The target was Immunity protein 7 from Micromonosporaceae.

Target sequence: MDREFLIGAAEPDGKPDLAELVRDLTEVLGFELAELPDQEMFHGGDDTGHAWLKPGWRDPDEPYPSHPYQLDIAYPSGPELPYLNGLFDRLHALGRYRLIMLINGDCVRSTHFPCDEW

Starting minibinder sequence: LSNKEWRKIASILKSIVKRYFAKKIKENGGKGAEELRVKMFKVIDIVQDKFLEVKLEVQRLQQ

Folding the sequences together gives this model.
Amino acid sequence: MDREFLIGAAEPDGKPDLAELVRDLTEVLGFELAELPDQEMFHGGDDTGHAWLKPGWRDPDEPYPSHPYQLDIAYPSGPELPYLNGLFDRLHALGRYRLIMLINGDCVRSTHFPCDEW
Amino acid sequence: LSNKEWRKIASILKSIVKRYFAKKIKENGGKGAEELRVKMFKVIDIVQDKFLEVKLEVQRLQQ
Repeated sequence: MDREFLIGAAEPDGKPDLAELVRDLTEVLGFELAELPDQEMFHGGDDTGHAWLKPGWRDPDEPYPSHPYQLDIAYPSGPELPYLNGLFDRLHALGRYRLIMLINGDCVRSTHFPCDEW
Repeated sequence: LSNKEWRKIASILKSIVKRYFAKKIKENGGKGAEELRVKMFKVIDIVQDKFLEVKLEVQRLQQ
């Protein structure tokens, strides 16, 4: 099972501020994300699951340029879809991100990029 | 291959890596799980980068 979010700034010209994104994800996920030494990668987990935040693919094709960060979710202990939908909704409610939710490589939900174009 | 197909193959490769490390964590009875998760993520990152290189090279050669 492959579960990920592609994350960009809601403003079309913007890239999310990484420190702000890490803080927002900490609040939404409910656990701290620790930076890996010498890497722009953050990871953490608890009983509900584990997460990794990193720069996304440097693919020149949309939607990767407009969603420069990737959040990988692994080992959720509960029902996956309610867990992922809750994360999506809470992140979206902050009002500063554009989001794509991917399950097994398929676009399931997106705030800005139409999943029909995936 | 379409972009959708390339993305699907990449997802399958990541899932294989995730299954391998989940098995290793279980075999160790959870001992060293955090170190194994870090290794898993590093391997996934390498796989994604190499796969993108292959995708872009194939697309360039098809031009």

Nothing here rests on measurement: every structure and every outcome is a prediction.

The first round made D45S in binder helix 2, where Asp45 lay against target Met41 and formed a salt bridge with target Lys54. The mutant outperformed the start in silico and became the working design. Ser45 made no lasting contact, but the binder shifted: its Asn3 and Lys4 reached target Asp61, Asp116 and Glu117, while its Lys8 left target Asn104 and Asp106. The gain may have come from this repositioning.

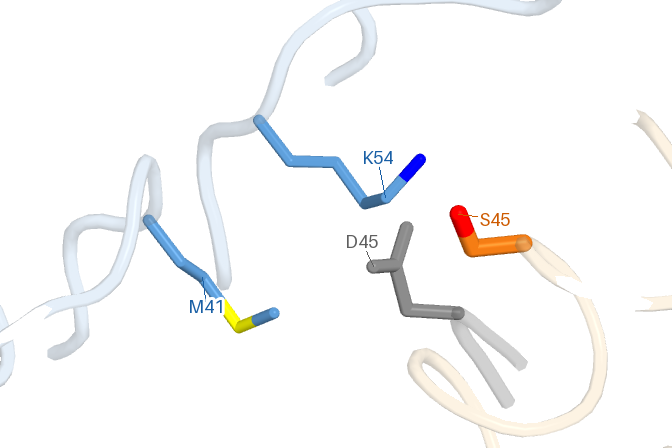
D45S is shown with the old side chain in gray, the new in orange, and target Met41 and Lys54 in blue. Each close-up shows one of several predicted models, with close polar atoms joined by dashes; the text counts only contacts that most of the models share.

Round two tried F41H in helix 2, where Phe41 rested on target Met41, Trp52, Lys54 and Asp72. Predicted affinity was lower, and Phe41 stayed. Histidine kept all of these partners except Lys54; the smaller, more polar ring perhaps filled the site less well in this version of the binder.

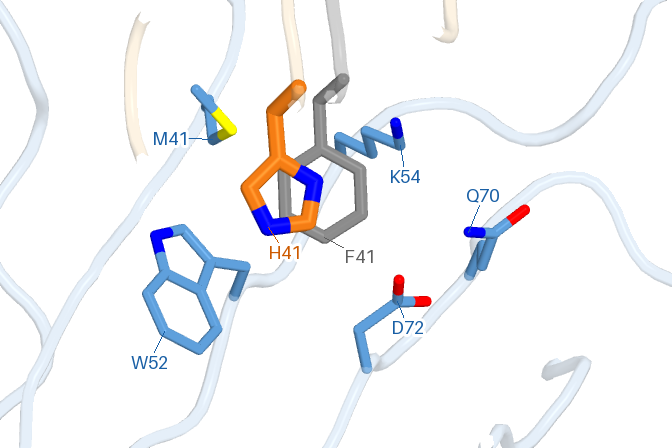
F41H is shown with target Met41, Trp52, Lys54, Gln70 and Asp72.

Round three paired R7K with I44D. In helix 1, Arg7 hydrogen-bonded to the target backbone at Glu62 and Glu117 and lay against target Pro63, Tyr64 and Trp118; in helix 2, Ile44 grazed target Trp57. The pair underperformed in silico and was dropped. Lys7 kept only Pro63 and Trp118, while Asp44 hydrogen-bonded to Trp57. The lost backbone bonds or a charge beside an aromatic ring could have been responsible.

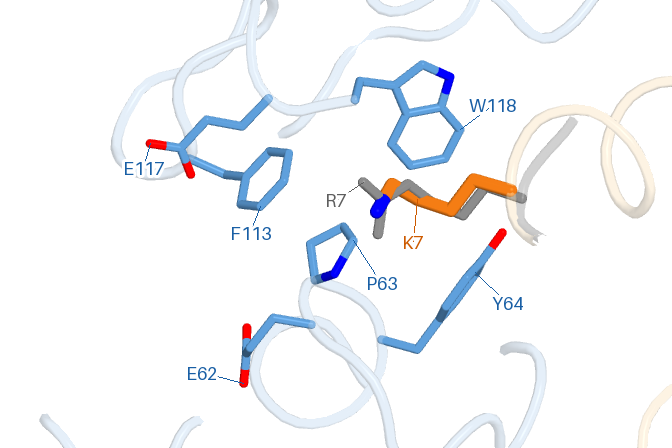
R7K is shown with target Glu62, Pro63, Tyr64, Phe113, Glu117 and Trp118.

In round four, K55L replaced a helix 2 lysine that formed salt bridges with target Asp59 and Asp61. It was predicted to be highly damaging and was discarded. Leu55 found no stable partner, and the binder moved, losing contacts made by its Asn3 and Lys4. The positive charge probably anchored the helix to this acidic loop.

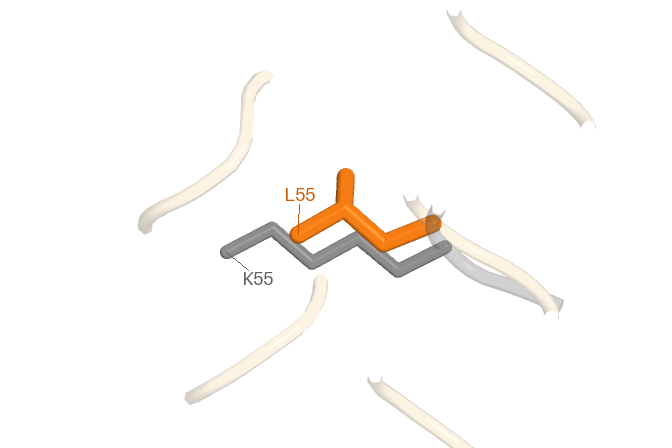
K55L is shown with the old binder laid onto the new pose and no target residue near enough to draw.

Round five combined Q48P and L56A in helix 2. Gln48 lay against target Trp57 and hydrogen-bonded to target Arg58, while Leu56 brushed target Pro60. Predicted affinity was far lower, so neither was kept. In a shifted pose, Pro48 touched only Trp57 and Ala56 had no regular contact. Proline likely distorted the helix, although its effect was not isolated.

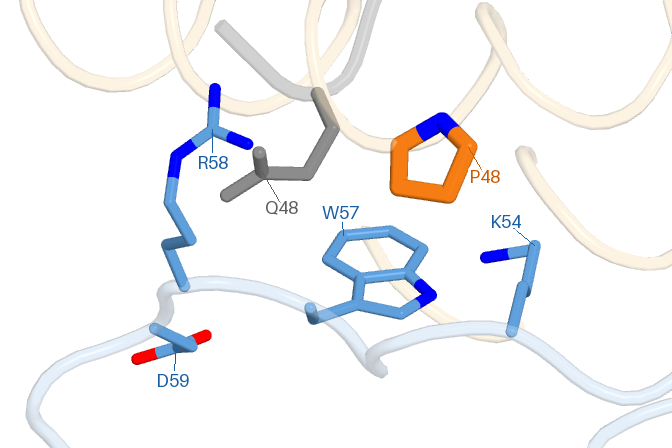
Q48P is shown with target Lys54, Trp57, Arg58 and Asp59.

Round six made K8R in helix 1, where Lys8 no longer had a consistent target contact. The mutation was predicted to be tolerated, without benefit, and was not adopted. Arg8 was equally unengaged, which plausibly explains the result.

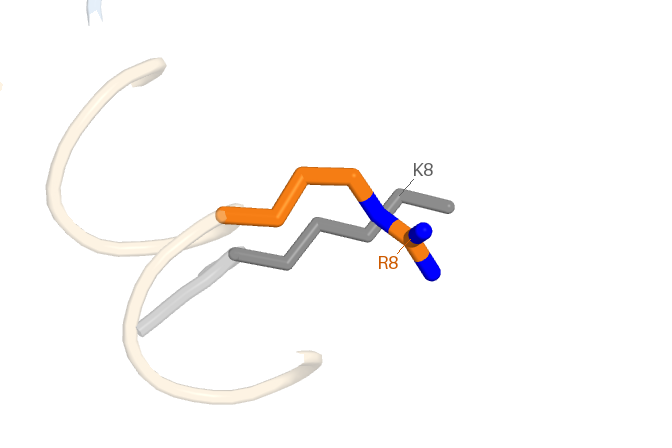
K8R is shown with no target residue near enough to draw.

Round seven tested R7K alone, again replacing the arginine that bonded to the target backbone at Glu62 and Glu117. Predicted affinity was essentially unchanged, and the working design kept Arg7. Lys7 retained the Glu62 bond and contact with target Pro63 and Trp118, so another long, positive side chain apparently sufficed. This pointed to I44D, alone or in combination, as the liability in round three.

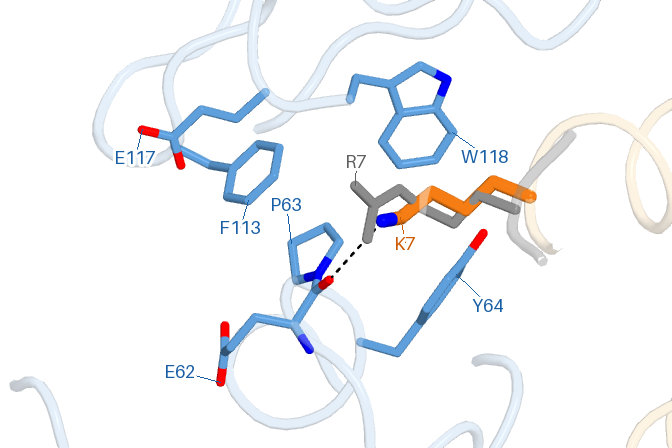
R7K is shown among target Glu62, Pro63, Tyr64, Phe113, Glu117 and Trp118.

Round eight brought K42N and K55E to helix 2, where Lys42 skimmed target Gln39 and Lys55 paired with target Asp59 and Asp61. The double mutant was predicted to bind much worse and was set aside. Asn42 still skimmed Gln39, but Glu55 put a negative charge near Asp59, and the pose changed. Repulsion and the lost salt bridges were the likeliest causes, though K42N may have contributed.

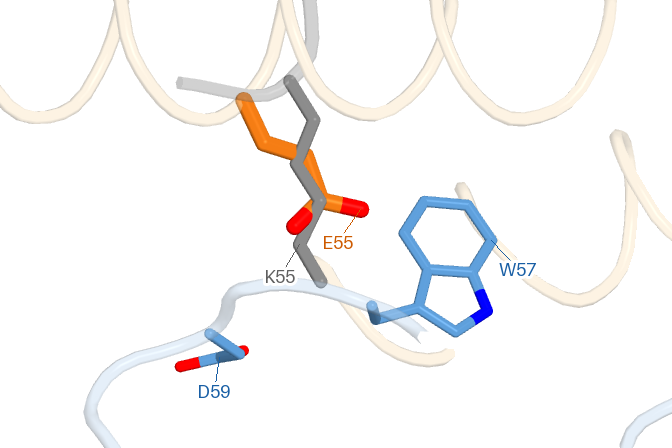
K55E is shown with target Trp57 and Asp59, the old binder laid onto the new pose.

In round nine, R7E reversed the charge of the binder arginine lying against target Pro63, Tyr64 and Trp118. It underperformed in silico, leaving the working design unchanged. In an altered pose, Glu7 hydrogen-bonded to Tyr64 and touched target Trp57, Gly105 and Trp118, but lost the backbone bonds and sat near target Glu4. Since lysine was tolerated, this acidic neighborhood seemed to prefer a positive charge.

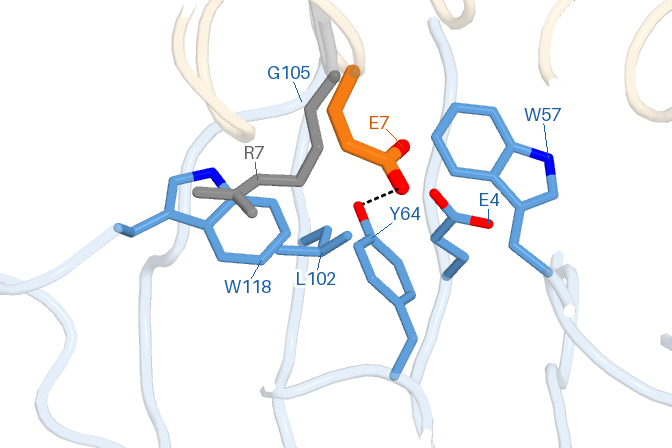
R7E is shown with target Glu4, Trp57, Tyr64, Leu102, Gly105 and Trp118, the old binder laid onto the new pose.

Round ten joined K14R with F41T. Lys14, in helix 1, paired with target Glu4 and touched target Trp57; Phe41 covered target Met41, Trp52, Lys54 and Asp72. The combination was predicted to be damaging and was dropped. Arg14 preserved the lysine's contacts, whereas Thr41 lost Trp52 and Asp72, making the missing ring the more likely, though unproven, cause.

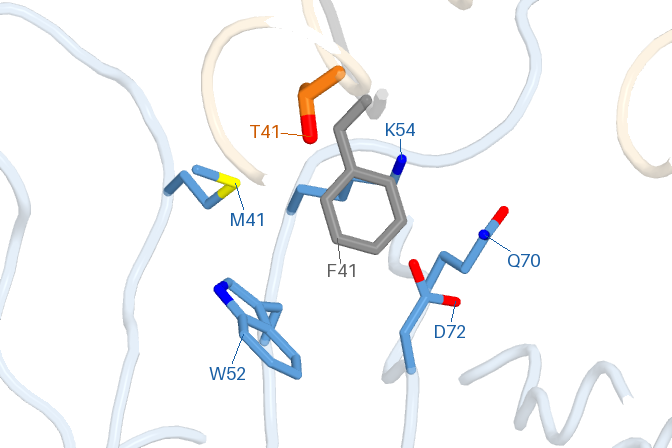
F41T is shown with target Met41, Trp52, Lys54, Gln70 and Asp72.

Round eleven made S11F in helix 1, where Ser11 only just reached target Asn104 and Gly105. Predicted affinity was higher, and the mutation entered the working design. Phe11 settled against both residues and target Asp2, probably covering surface that serine was too small to fill. Elsewhere, binder Leu52 gained contact with target Trp57, and binder Gln48 released target Arg58.

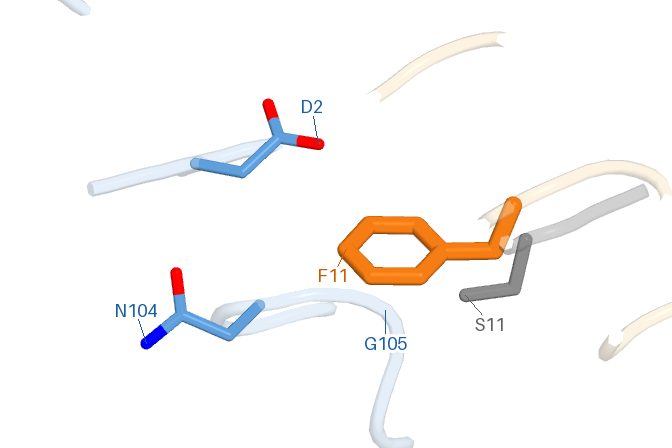
S11F is shown with target Asp2, Asn104 and Gly105.

In round twelve, A10L enlarged the neighboring binder alanine, which rested on target Trp57. It was predicted to be advantageous and was carried forward. Leu10 met the same tryptophan, presumably burying more of its ring, and binder Leu52 added contact with target Arg58.

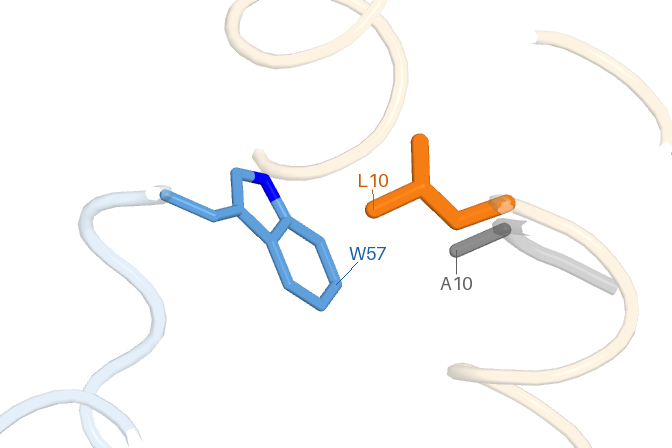
A10L is shown with target Trp57.

Round thirteen repeated F41H, with Phe41 now touching target Met41, Trp52 and Asp72. The mutant performed about level with the working design in silico and was not retained. His41 held those contacts and hydrogen-bonded to target Lys54. That bond, absent in round two, may have compensated for the less hydrophobic ring.

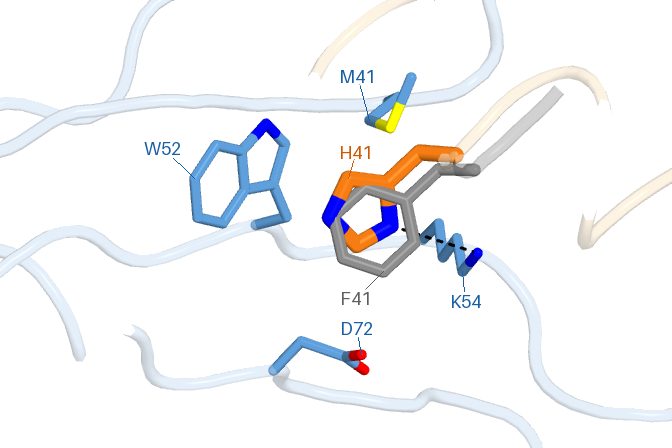
F41H is shown with target Met41, Trp52, Lys54 and Asp72.

Round fourteen combined E34L and R37E in helix 2, where Glu34 made glancing contact with target His43 and Arg37 leaned on target Trp52. The pair was predicted to bind better, and both joined the working design. Leu34 nestled against His43 and Trp52, Glu37 hydrogen-bonded to Trp52 and target Tyr75, and binder Val38 also reached Trp52. Hydrophobic cover and an acceptor for the tryptophan NH and tyrosine hydroxyl could each have helped; neither mutation was tested alone.

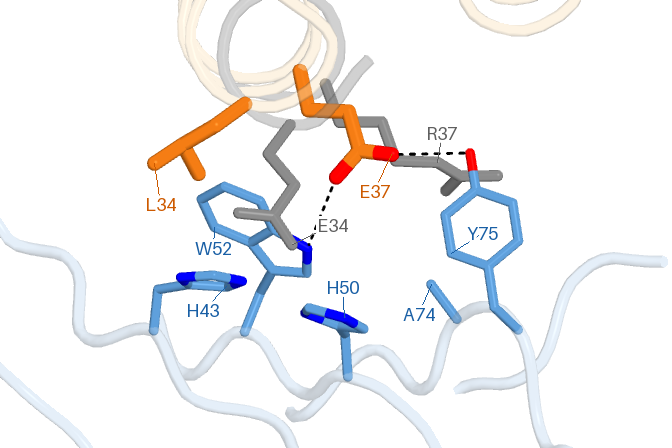
R37E and E34L are shown with target His43, His50, Trp52, Ala74 and Tyr75.

Round fifteen made L52H and L56F farther along helix 2. Leu52 lay across target Trp57, Arg58 and Asp59, and Leu56 against target Pro60. The mutant underperformed by a wide margin in silico and was discarded. His52 lost Asp59, and Phe56 held no contact. The leucines apparently suited this loop's shape better, though the two effects could not be separated.

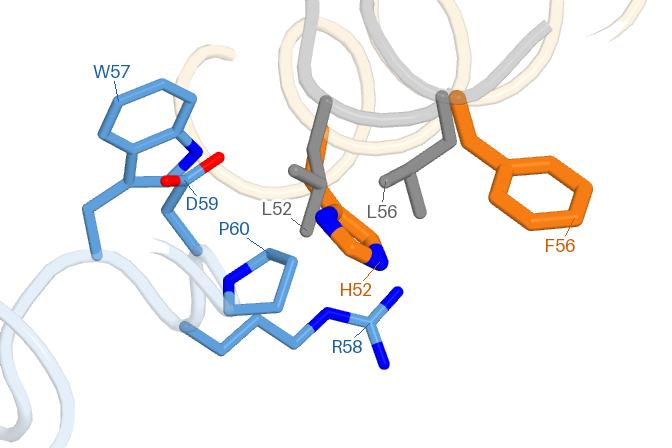
L52H and L56F are shown with target Trp57, Arg58, Asp59 and Pro60.

In round sixteen, K55N replaced the binder lysine bridging target Asp59 and Asp61. Predicted affinity was much lower, so Lys55 remained. Asn55 had no persistent partner, and binder Asn3, Lys4 and Arg7 lost some packing. A short, neutral polar side chain seemingly could not stand in for the positive charge, consistent with the leucine and glutamate variants.

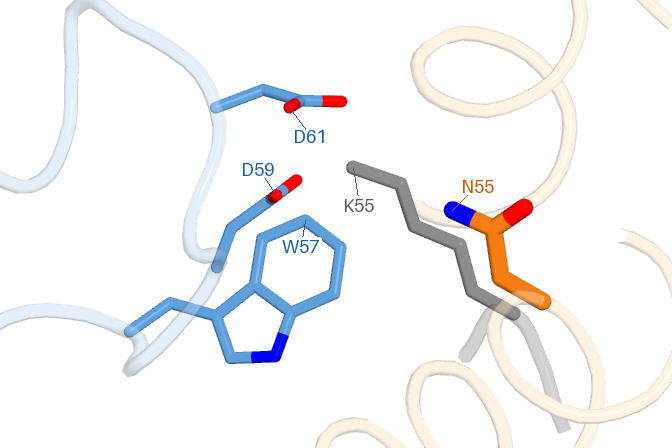
K55N is shown with target Trp57, Asp59 and Asp61.

The best design overall came from round fourteen and carried A10L, S11F, E34L, R37E and D45S. It far outperformed the start in silico, and its interface was predicted with confidence.

Final sequence: LSNKEWRKILFILKSIVKRYFAKKIKENGGKGALELEVKMFKVISIVQDKFLEVKLEVQRLQQ

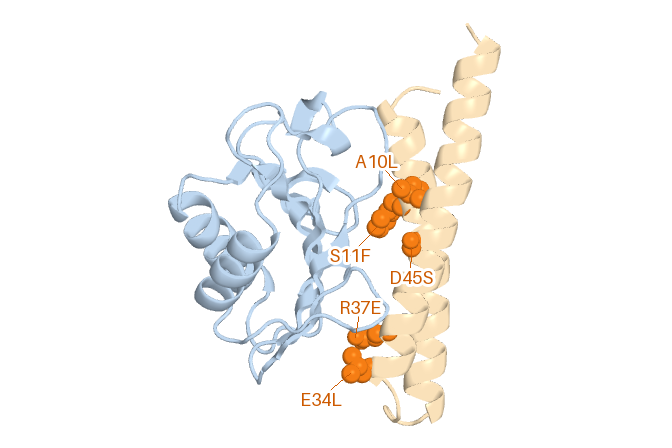
The whole final complex is shown with the target pale blue, the binder pale orange, and side chains differing from the start as orange spheres.

The predictions favored a binder that met the target's acidic residues with positive charge. The clearest case was Lys55 against target Asp59 and Asp61. Binder Lys14 and Lys18 also paired with target Glu4, and position 7 accepted arginine or lysine. Hydrophobic side chains were favored alongside: Leu10 on target Trp57, Phe11 on target Asn104 and Gly105, and Leu52 and Leu56, tested only together, along the target's Trp57 to Pro60 loop. Around target Trp52, the models preferred Leu34 combined with Glu37, and a ring at position 41, where phenylalanine was more dependable than histidine. Serine was preferred to aspartate at position 45, despite the lost salt bridge.

The predictions argued against removing or reversing the charge at binder position 55 and against glutamate at position 7. Less certainly, because they appeared only in pairs, aspartate at 44, threonine at 41, proline at 48, and histidine at 52 with phenylalanine at 56 were also disfavored.